User: What surface does this 78-residue minibinder cover on its target, a protease inhibitor I42 family protein from a Chloroflexota bacterium?

The target sequence: MRWVWLVLALLGLSWAGGCTTDNTPPALVLGPDDDQSEISLQVGQVLEVHLPANPTTGYTWLVKEGAPGPVVLVAEPGFTPEAQRLGAGGTLILRFRAVTPGETRVRLVYQRPWETGEPEEDFEFRVIVR

The starting binder: ESIESIFLEFQALAILFKASGYSKKYLLGLQDARKKMTELAEEVKKSDDEEEQEKMEKYNIEMHLKFIALSNEYYASQ

Backbone model:
């Protein structure tokens, strides 16, 4: 179902200068040092939150408060292993999209979902969507 | 219980979870399956079975990411 695009390639010669235009704002990236920060996003902008995680332990970063709302969690989080071995851990990438102007406080908690009690860690930030 | 059986249990629970309109009992079942896999991962980590360790890493990461997505769907449905 992709053969139609070959025809459009011939029409693209007139846009040679325009194909470098970026219509999407760059993703804003938060890391572990950005706990309790305040950030601004434009509607449509992606926010990535990069946090250390170890799936082998059962501990999981989950949204506790603040989404869905002015931002929503994109359904497909990412994970980058630190090493090619069981239990090495790595970086979890949670992606939010700004969808509505407003503000919220996003709180993430790091816990085993089957356990009760205080979370092992939390991470929070205030987001203002314009 | 094996890596494959726990993963299949998790997948079946995920299907039932969505079909039920995100009933909390299936979220608790998904949590329990993750607990089982975490406990099994401790045993697999102690073994010298490289094939089993690679399988555990692959399925555990996939299960972890799917659980985050399913948990978000649950809270969005409330």
């Amino acid at each position: 179902m992709r053969w139609v695009w070959l025809v459009l390639a011939l029409l693209g010669l007139s846009w040679a200068g325009g194909c470098t235009t970026d219509n999407t704002p760059p993703a804003l990236v938060l890391g572990p040092d950005d706990d309790q920060s305040e950030i601004s996003l434009q509607v449509g902008q992606v926010l990535e939150v990069h946090l250390p995680a170890n799936p082998t332990t059962g501990y999981t970063w989950l949204v506790k408060e603040g989404a869905p709302g002015p931002v929503v969690l994109v359904a497909e989080p990412g994970f980058t292993p630190e090493a090619q071995r069981l239990g090495a851990g790595g970086t979890l990438i949670l992606r939010f999209r700004a969808v509505t102007p407003g503000e919220t406080r996003v709180r993430l908690v790091y816990q085993r979902p089957w356990e009760t009690g205080e979370p092992e860690e939390d991470f929070e930030f205030r987001v203002i969507v314009r | 219980e094996s890596i494959e059986s726990i993963f299949l249990e998790f997948q079946a629970l995920a299907i039932l979870f969505k079909a039920s309109g995100y009933s909390k009992k299936y979220l608790l079942g998904l949590q329990d399956a993750r607990k089982k896999m975490t406990e099994l991962a401790e045993e697999v980590k102690k073994s010298d079975d490289e094939e089993e360790q690679e399988k555990m890493e692959k399925y555990n990461i996939e299960m972890h990411l799917k659980f985050i997505a399913l948990s978000n769907e649950y809270y969005a449905s409330q």

Expert: It covers several strands and nearby loops. Binder helix 2 meets the target's Pro113 and Trp114, while helix 3 runs from the target's Leu86 past Pro55 and Phe79 to Leu73. Every structure and change in binding here comes from computation, not measurement. Each candidate is compared with the parent, the best design so far.

User: Does I68L, in helix 3, strengthen the binder's hold?

Expert: No, predicted binding gets much weaker. Binder Ile68 sits against the target's Thr60, Pro77 and Leu92. Leucine trades Thr60 for Leu94, and binder Arg34 loses its hydrogen bond to target Thr60. Both side chains are hydrophobic, so shape probably matters.

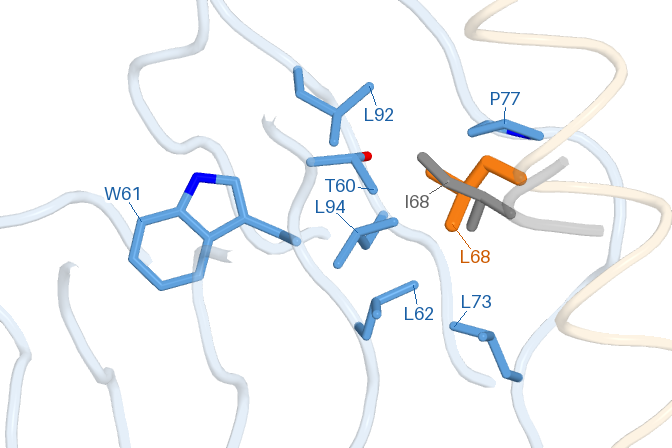
I68L, with the old side chain gray, the new one orange, and target residues including Thr60, Pro77 and Leu92 blue. Throughout, dashed lines are the polar contacts of just the one model drawn; a bond that most other predictions lack is treated as absent in the text.

User: How does I68Y rank against the parent?

Expert: Far below it in predicted binding. No reliable bound arrangement emerges, so tyrosine's contacts are unknown. Its ring may be too bulky for isoleucine's place.

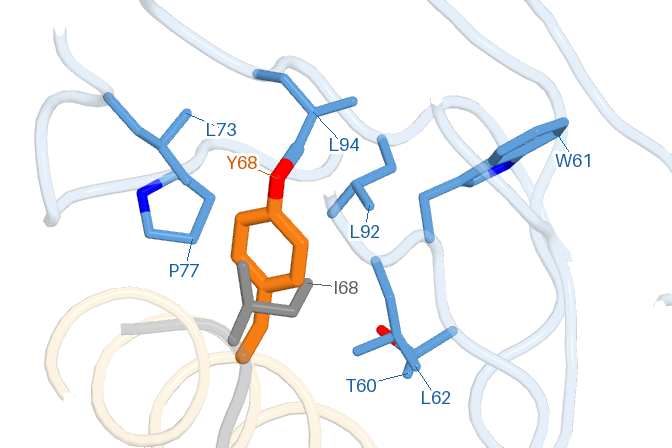
I68Y beside target Thr60, Pro77 and Leu92.

User: Is R34N, in helix 2, an upgrade or a downgrade?

Expert: A large predicted downgrade. Binder Arg34 hydrogen-bonds to target Thr60 and leans on Trp114. Asparagine keeps only the tryptophan contact, presumably being too short to reach the threonine.

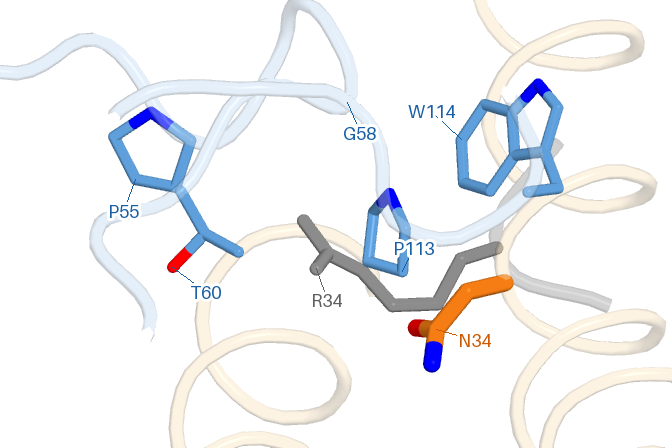
R34N with target Thr60 and Trp114.

User: Does F67V, in helix 3, improve binding, or is it a liability?

Expert: It is a serious predicted liability. Binder Phe67 bridges the target's Leu62 and Pro113, whereas valine makes no lasting contact. That nonpolar gap seems to need the larger side chain.

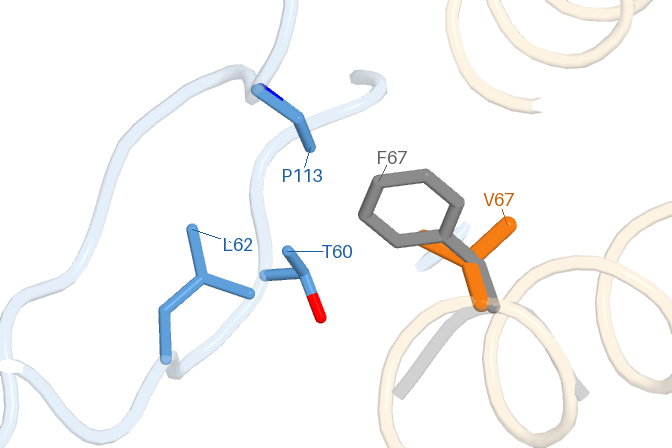
F67V with target Thr60, Leu62 and Pro113.

User: Is K35E, in helix 2, a favourable replacement?

Expert: No, it is predicted to be strongly unfavourable. Binder Lys35 lies against target Trp114; glutamate loses that contact, and binder Arg34 lets go too. An aromatic ring generally suits lysine's long, positively charged chain better than a carboxylate.

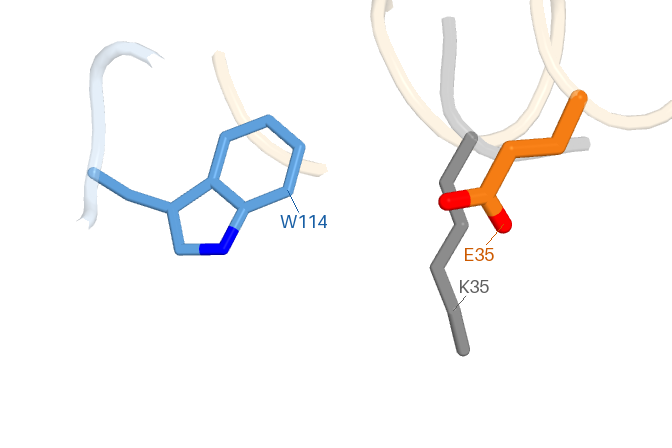
K35E near target Trp114.

User: Does E57F, in helix 3, strengthen binding?

Expert: No, predicted binding stays roughly where it was, so the parent remains. Binder Glu57 touches target Leu86, while phenylalanine meets Pro81, Gln84 and Arg85 in a shifted pose. These contacts, and new ones from binder Lys24 and Leu27, may offset those lost by binder Gln31 and Arg34.

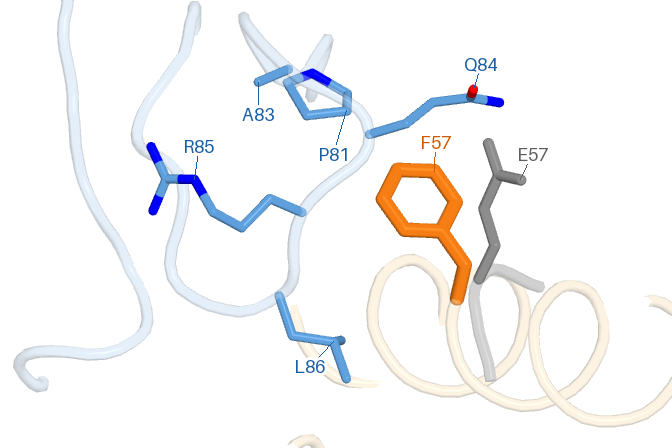
E57F near target Pro81, Gln84 and Arg85, with the old binder overlaid on the new pose.

User: Where does Q31K, in helix 2, rank?

Expert: Far below the parent in the predictions. Binder Gln31 rests on target Pro113, but lysine only grazes Trp114. The bond from binder Arg34 to target Thr60 also disappears, suggesting that glutamine helps seat this helix.

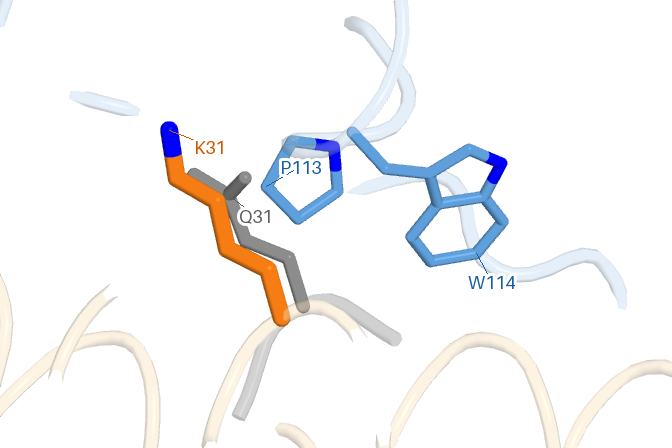
Q31K with target Pro113 and Trp114.

User: Is T38S, in the same helix, an upgrade or a downgrade?

Expert: A large downgrade, as modelled. Binder Thr38 touches the target's Thr57, Gly58 and Trp114, and serine retains only Trp114. The missing methyl group probably fills space there, and new helix 3 contacts do not appear to compensate.

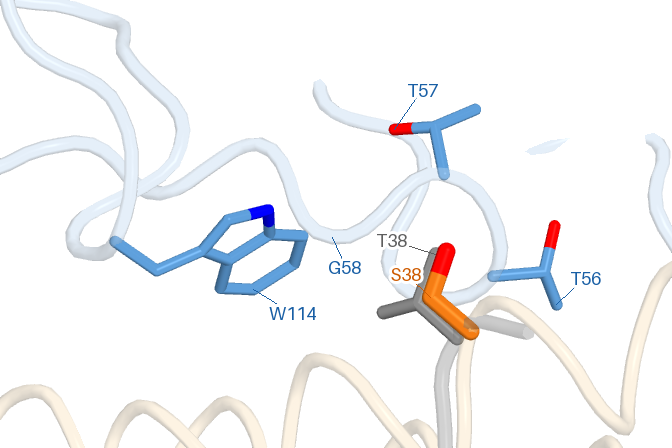
T38S with target Thr57, Gly58 and Trp114.

User: Does Q31E help binding or harm it?

Expert: It is expected to harm it badly. Binder residue 31 moves from target Pro113 to Trp114, the pose shifts, and binder Arg34 and Lys35 lose their contacts. Since lysine also fares poorly, a neutral side chain may suit this position.

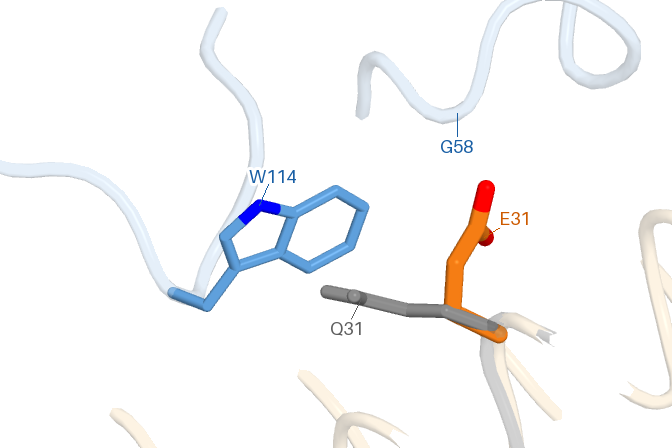
Q31E near target Gly58 and Trp114, with the old binder superimposed on the new pose.

User: Is N60G, in helix 3, favourable?

Expert: No, the prediction is strongly unfavourable. Binder Asn60 hydrogen-bonds to the backbone of target Pro55. Glycine merely brushes Leu86 in a shifted pose. Lacking a side chain, it removes an anchor and may also loosen the helix.

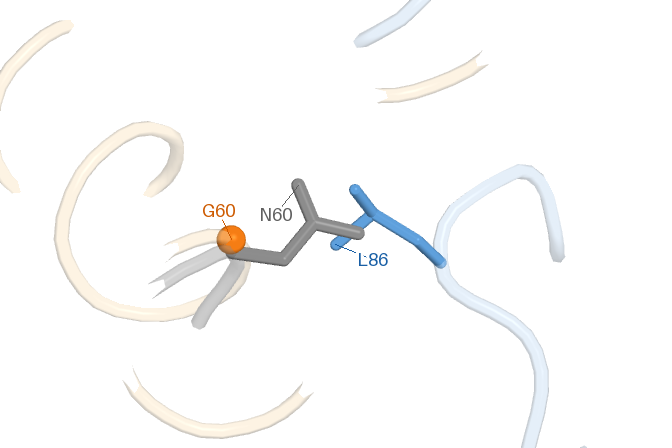
N60G near target Leu86, with the old binder overlaid on the new pose.

User: Does N60M strengthen the hold?

Expert: No, computed binding stays about the same, and the parent is kept. Methionine gives up the hydrogen bond to target Pro55 but settles against Thr56. That bond therefore seems replaceable by packing from a flexible chain.

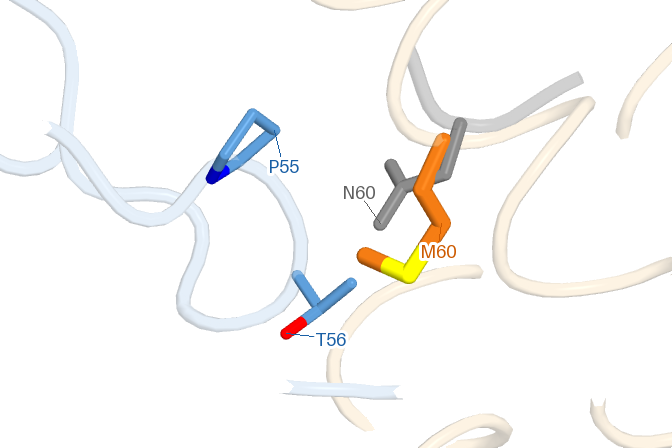
N60M with target Pro55 and Thr56.

User: How does K35G compare with the parent?

Expert: It ranks far below in predicted binding. Glycine loses the lysine's contact with target Trp114, and binder Phe67 parts from target Leu62. Glycine brings no negative charge, so losing lysine may itself be costly, though helix flexibility could contribute.

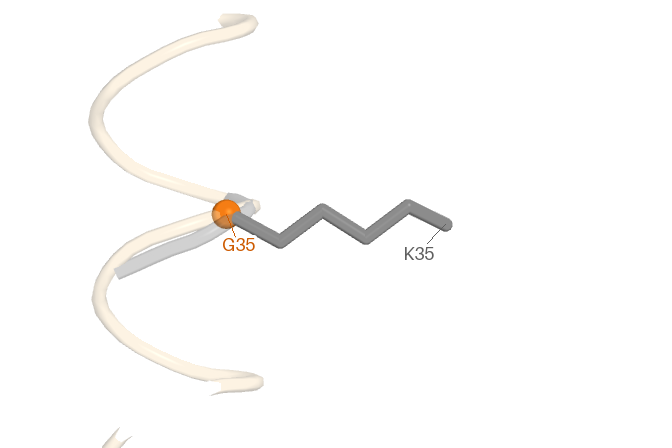
K35G, with the old binder overlaid on the new pose and no target residue close enough to draw.

User: Is N60F an upgrade or a downgrade?

Expert: A steep predicted downgrade. The complex is too uncertain to show what replaces asparagine's bond to target Pro55. A rigid ring may not fit where methionine can bend.

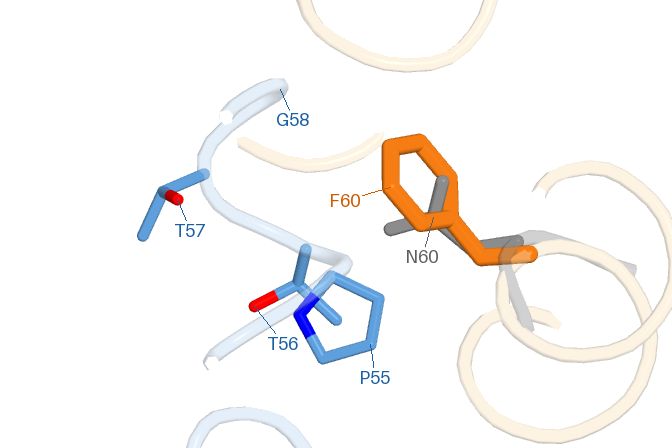
N60F with target Pro55, Thr56, Thr57 and Gly58.

User: Does R34A improve binding, or is it a liability?

Expert: It is a major liability in the predictions. Like asparagine, alanine still touches target Trp114 but loses the hydrogen bond to Thr60. Both results point to arginine's long polar reach.

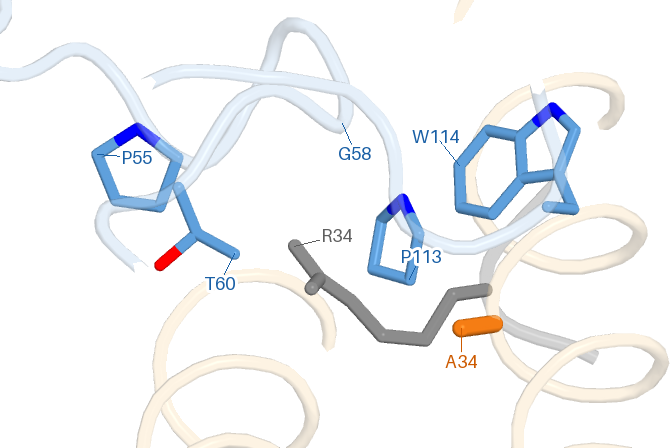
R34A with target Thr60 and Trp114.

User: Is N60Q a favourable replacement?

Expert: Yes, it is predicted to be favourable, and this candidate becomes the parent. The backbone hydrogen bond moves from target Pro55 to Thr56, which glutamine also lies against. One extra methylene seems to combine methionine's packing with asparagine's bonding. Binder Glu54 and Glu57 gain contacts with target Leu86 and Thr56 respectively, while binder Thr38 leaves target Thr57.

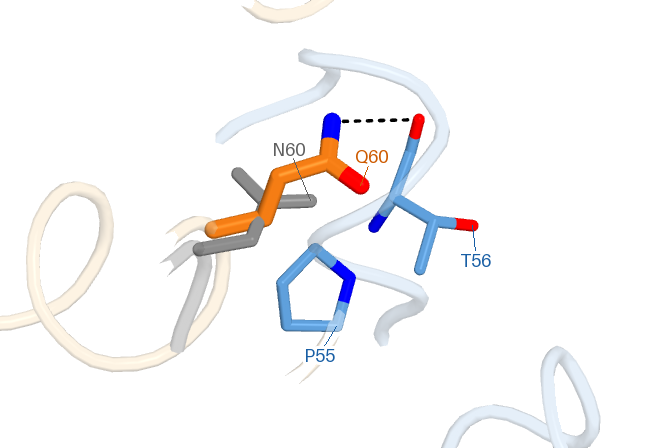
N60Q with target Pro55 and Thr56.

User: Does Y75R, near the end of helix 3, strengthen binding?

Expert: Yes, predicted binding strengthens, and the new parent carries both N60Q and Y75R. Binder Tyr75 has no persistent target contact. Arginine lies along target Val63 and hydrogen-bonds to the backbone of target Lys64 and Ala67. Its long chain ends in several donors suited to backbone carbonyls, which likely extends the interface.

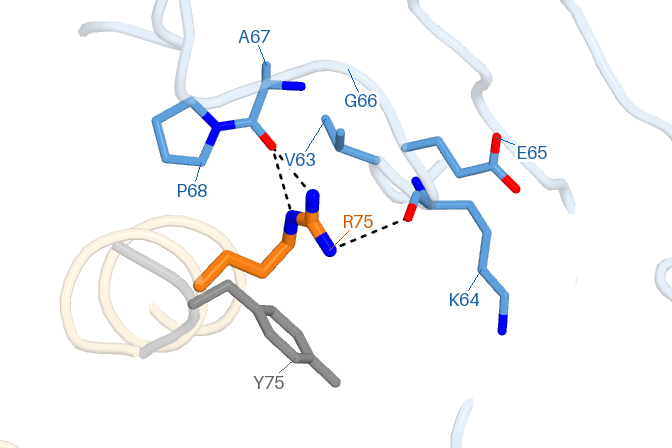
Y75R with target Val63, Lys64 and Ala67.

User: How does I68V rank against this parent?

Expert: Below it in predicted binding. Valine keeps target Pro77 but loses Thr60 and Leu92. It branches like isoleucine but is one carbon smaller, so it probably underfills the site.

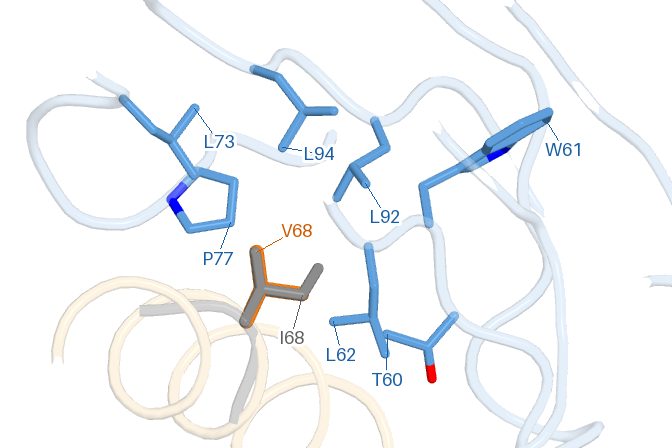
I68V with target Thr60, Pro77 and Leu92.

User: Is H64D, in helix 3, an upgrade or a downgrade?

Expert: A large computed downgrade. Binder His64 contacts the target's Pro55 and Thr60, while aspartate keeps only Pro55. The pose shifts and binder Arg34 loses its contacts. A short, charged group is probably a poor substitute for a ring in mid-interface.

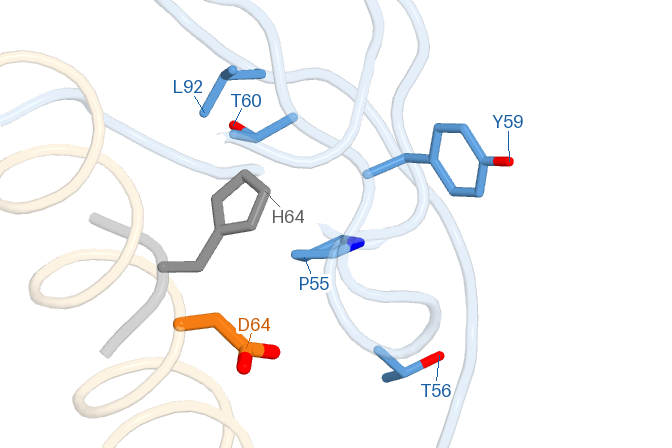
H64D with target Pro55 and Thr60.

User: Does E57L help binding or hurt it?

Expert: It is predicted to hurt it greatly. In this parent, binder Glu57 touches target Thr56 and Leu86 and hydrogen-bonds to the backbone of Gly87. Leucine cannot make that bond and meets only Gln84 in a shifted pose. Phenylalanine cannot make it either, yet breaks even in the earlier parent. Its broader contacts or the different parent may be why; the contacts do not settle it.

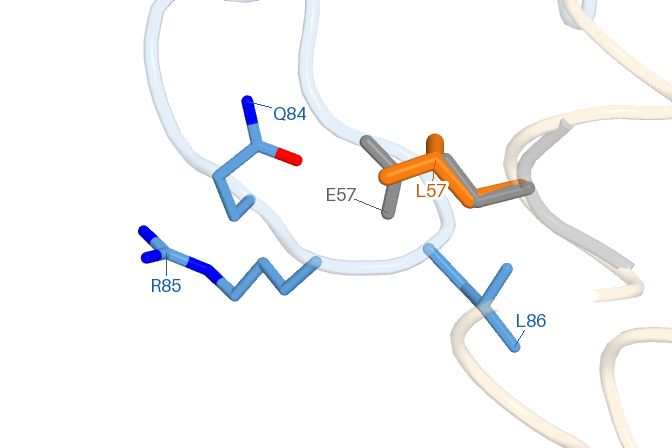
E57L near target Gln84, Arg85 and Leu86, with the old binder superimposed on the new pose.

User: Which design is best overall?

Expert: The candidate carrying N60Q and Y75R. Its predicted binding is far better than the starting design's, and its interface is modelled with confidence.

The final sequence: ESIESIFLEFQALAILFKASGYSKKYLLGLQDARKKMTELAEEVKKSDDEEEQEKMEKYQIEMHLKFIALSNEYRASQ

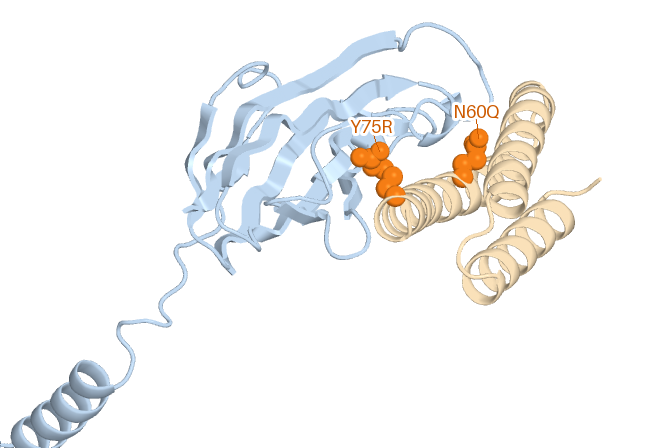
The final complex, with the target pale blue, the binder pale orange and the side chains that differ from the start as orange spheres.

User: What does this target want from a binder?

Expert: On binder helix 2, the predictions favour neutral Gln31, long Arg34 and Lys35, and methyl-bearing Thr38, all gathered around target Trp114, with the arginine also bonding to target Thr60.

On helix 3, they favour a closely fitted centre: the binder's His64 ring against target Pro55 and Thr60, its large nonpolar Phe67 across target Leu62 and Pro113, and its Ile68 against target Pro77 and Leu92. Binder Ile61 and Leu65 cover target Phe79, though neither is varied here. On either side, they favour flexible polar chains that reach the target's backbone: binder Gln60 and Arg75 and, less certainly, Glu57.

On the binder, the predictions argue against charge at 31, acidic residues at 35 or 64, glycine at 35 or 60, and leucine at 57. They also disfavour aromatic bulk at 60 or 68, smaller side chains at 34, 38 or 67, and even close relatives of isoleucine at 68.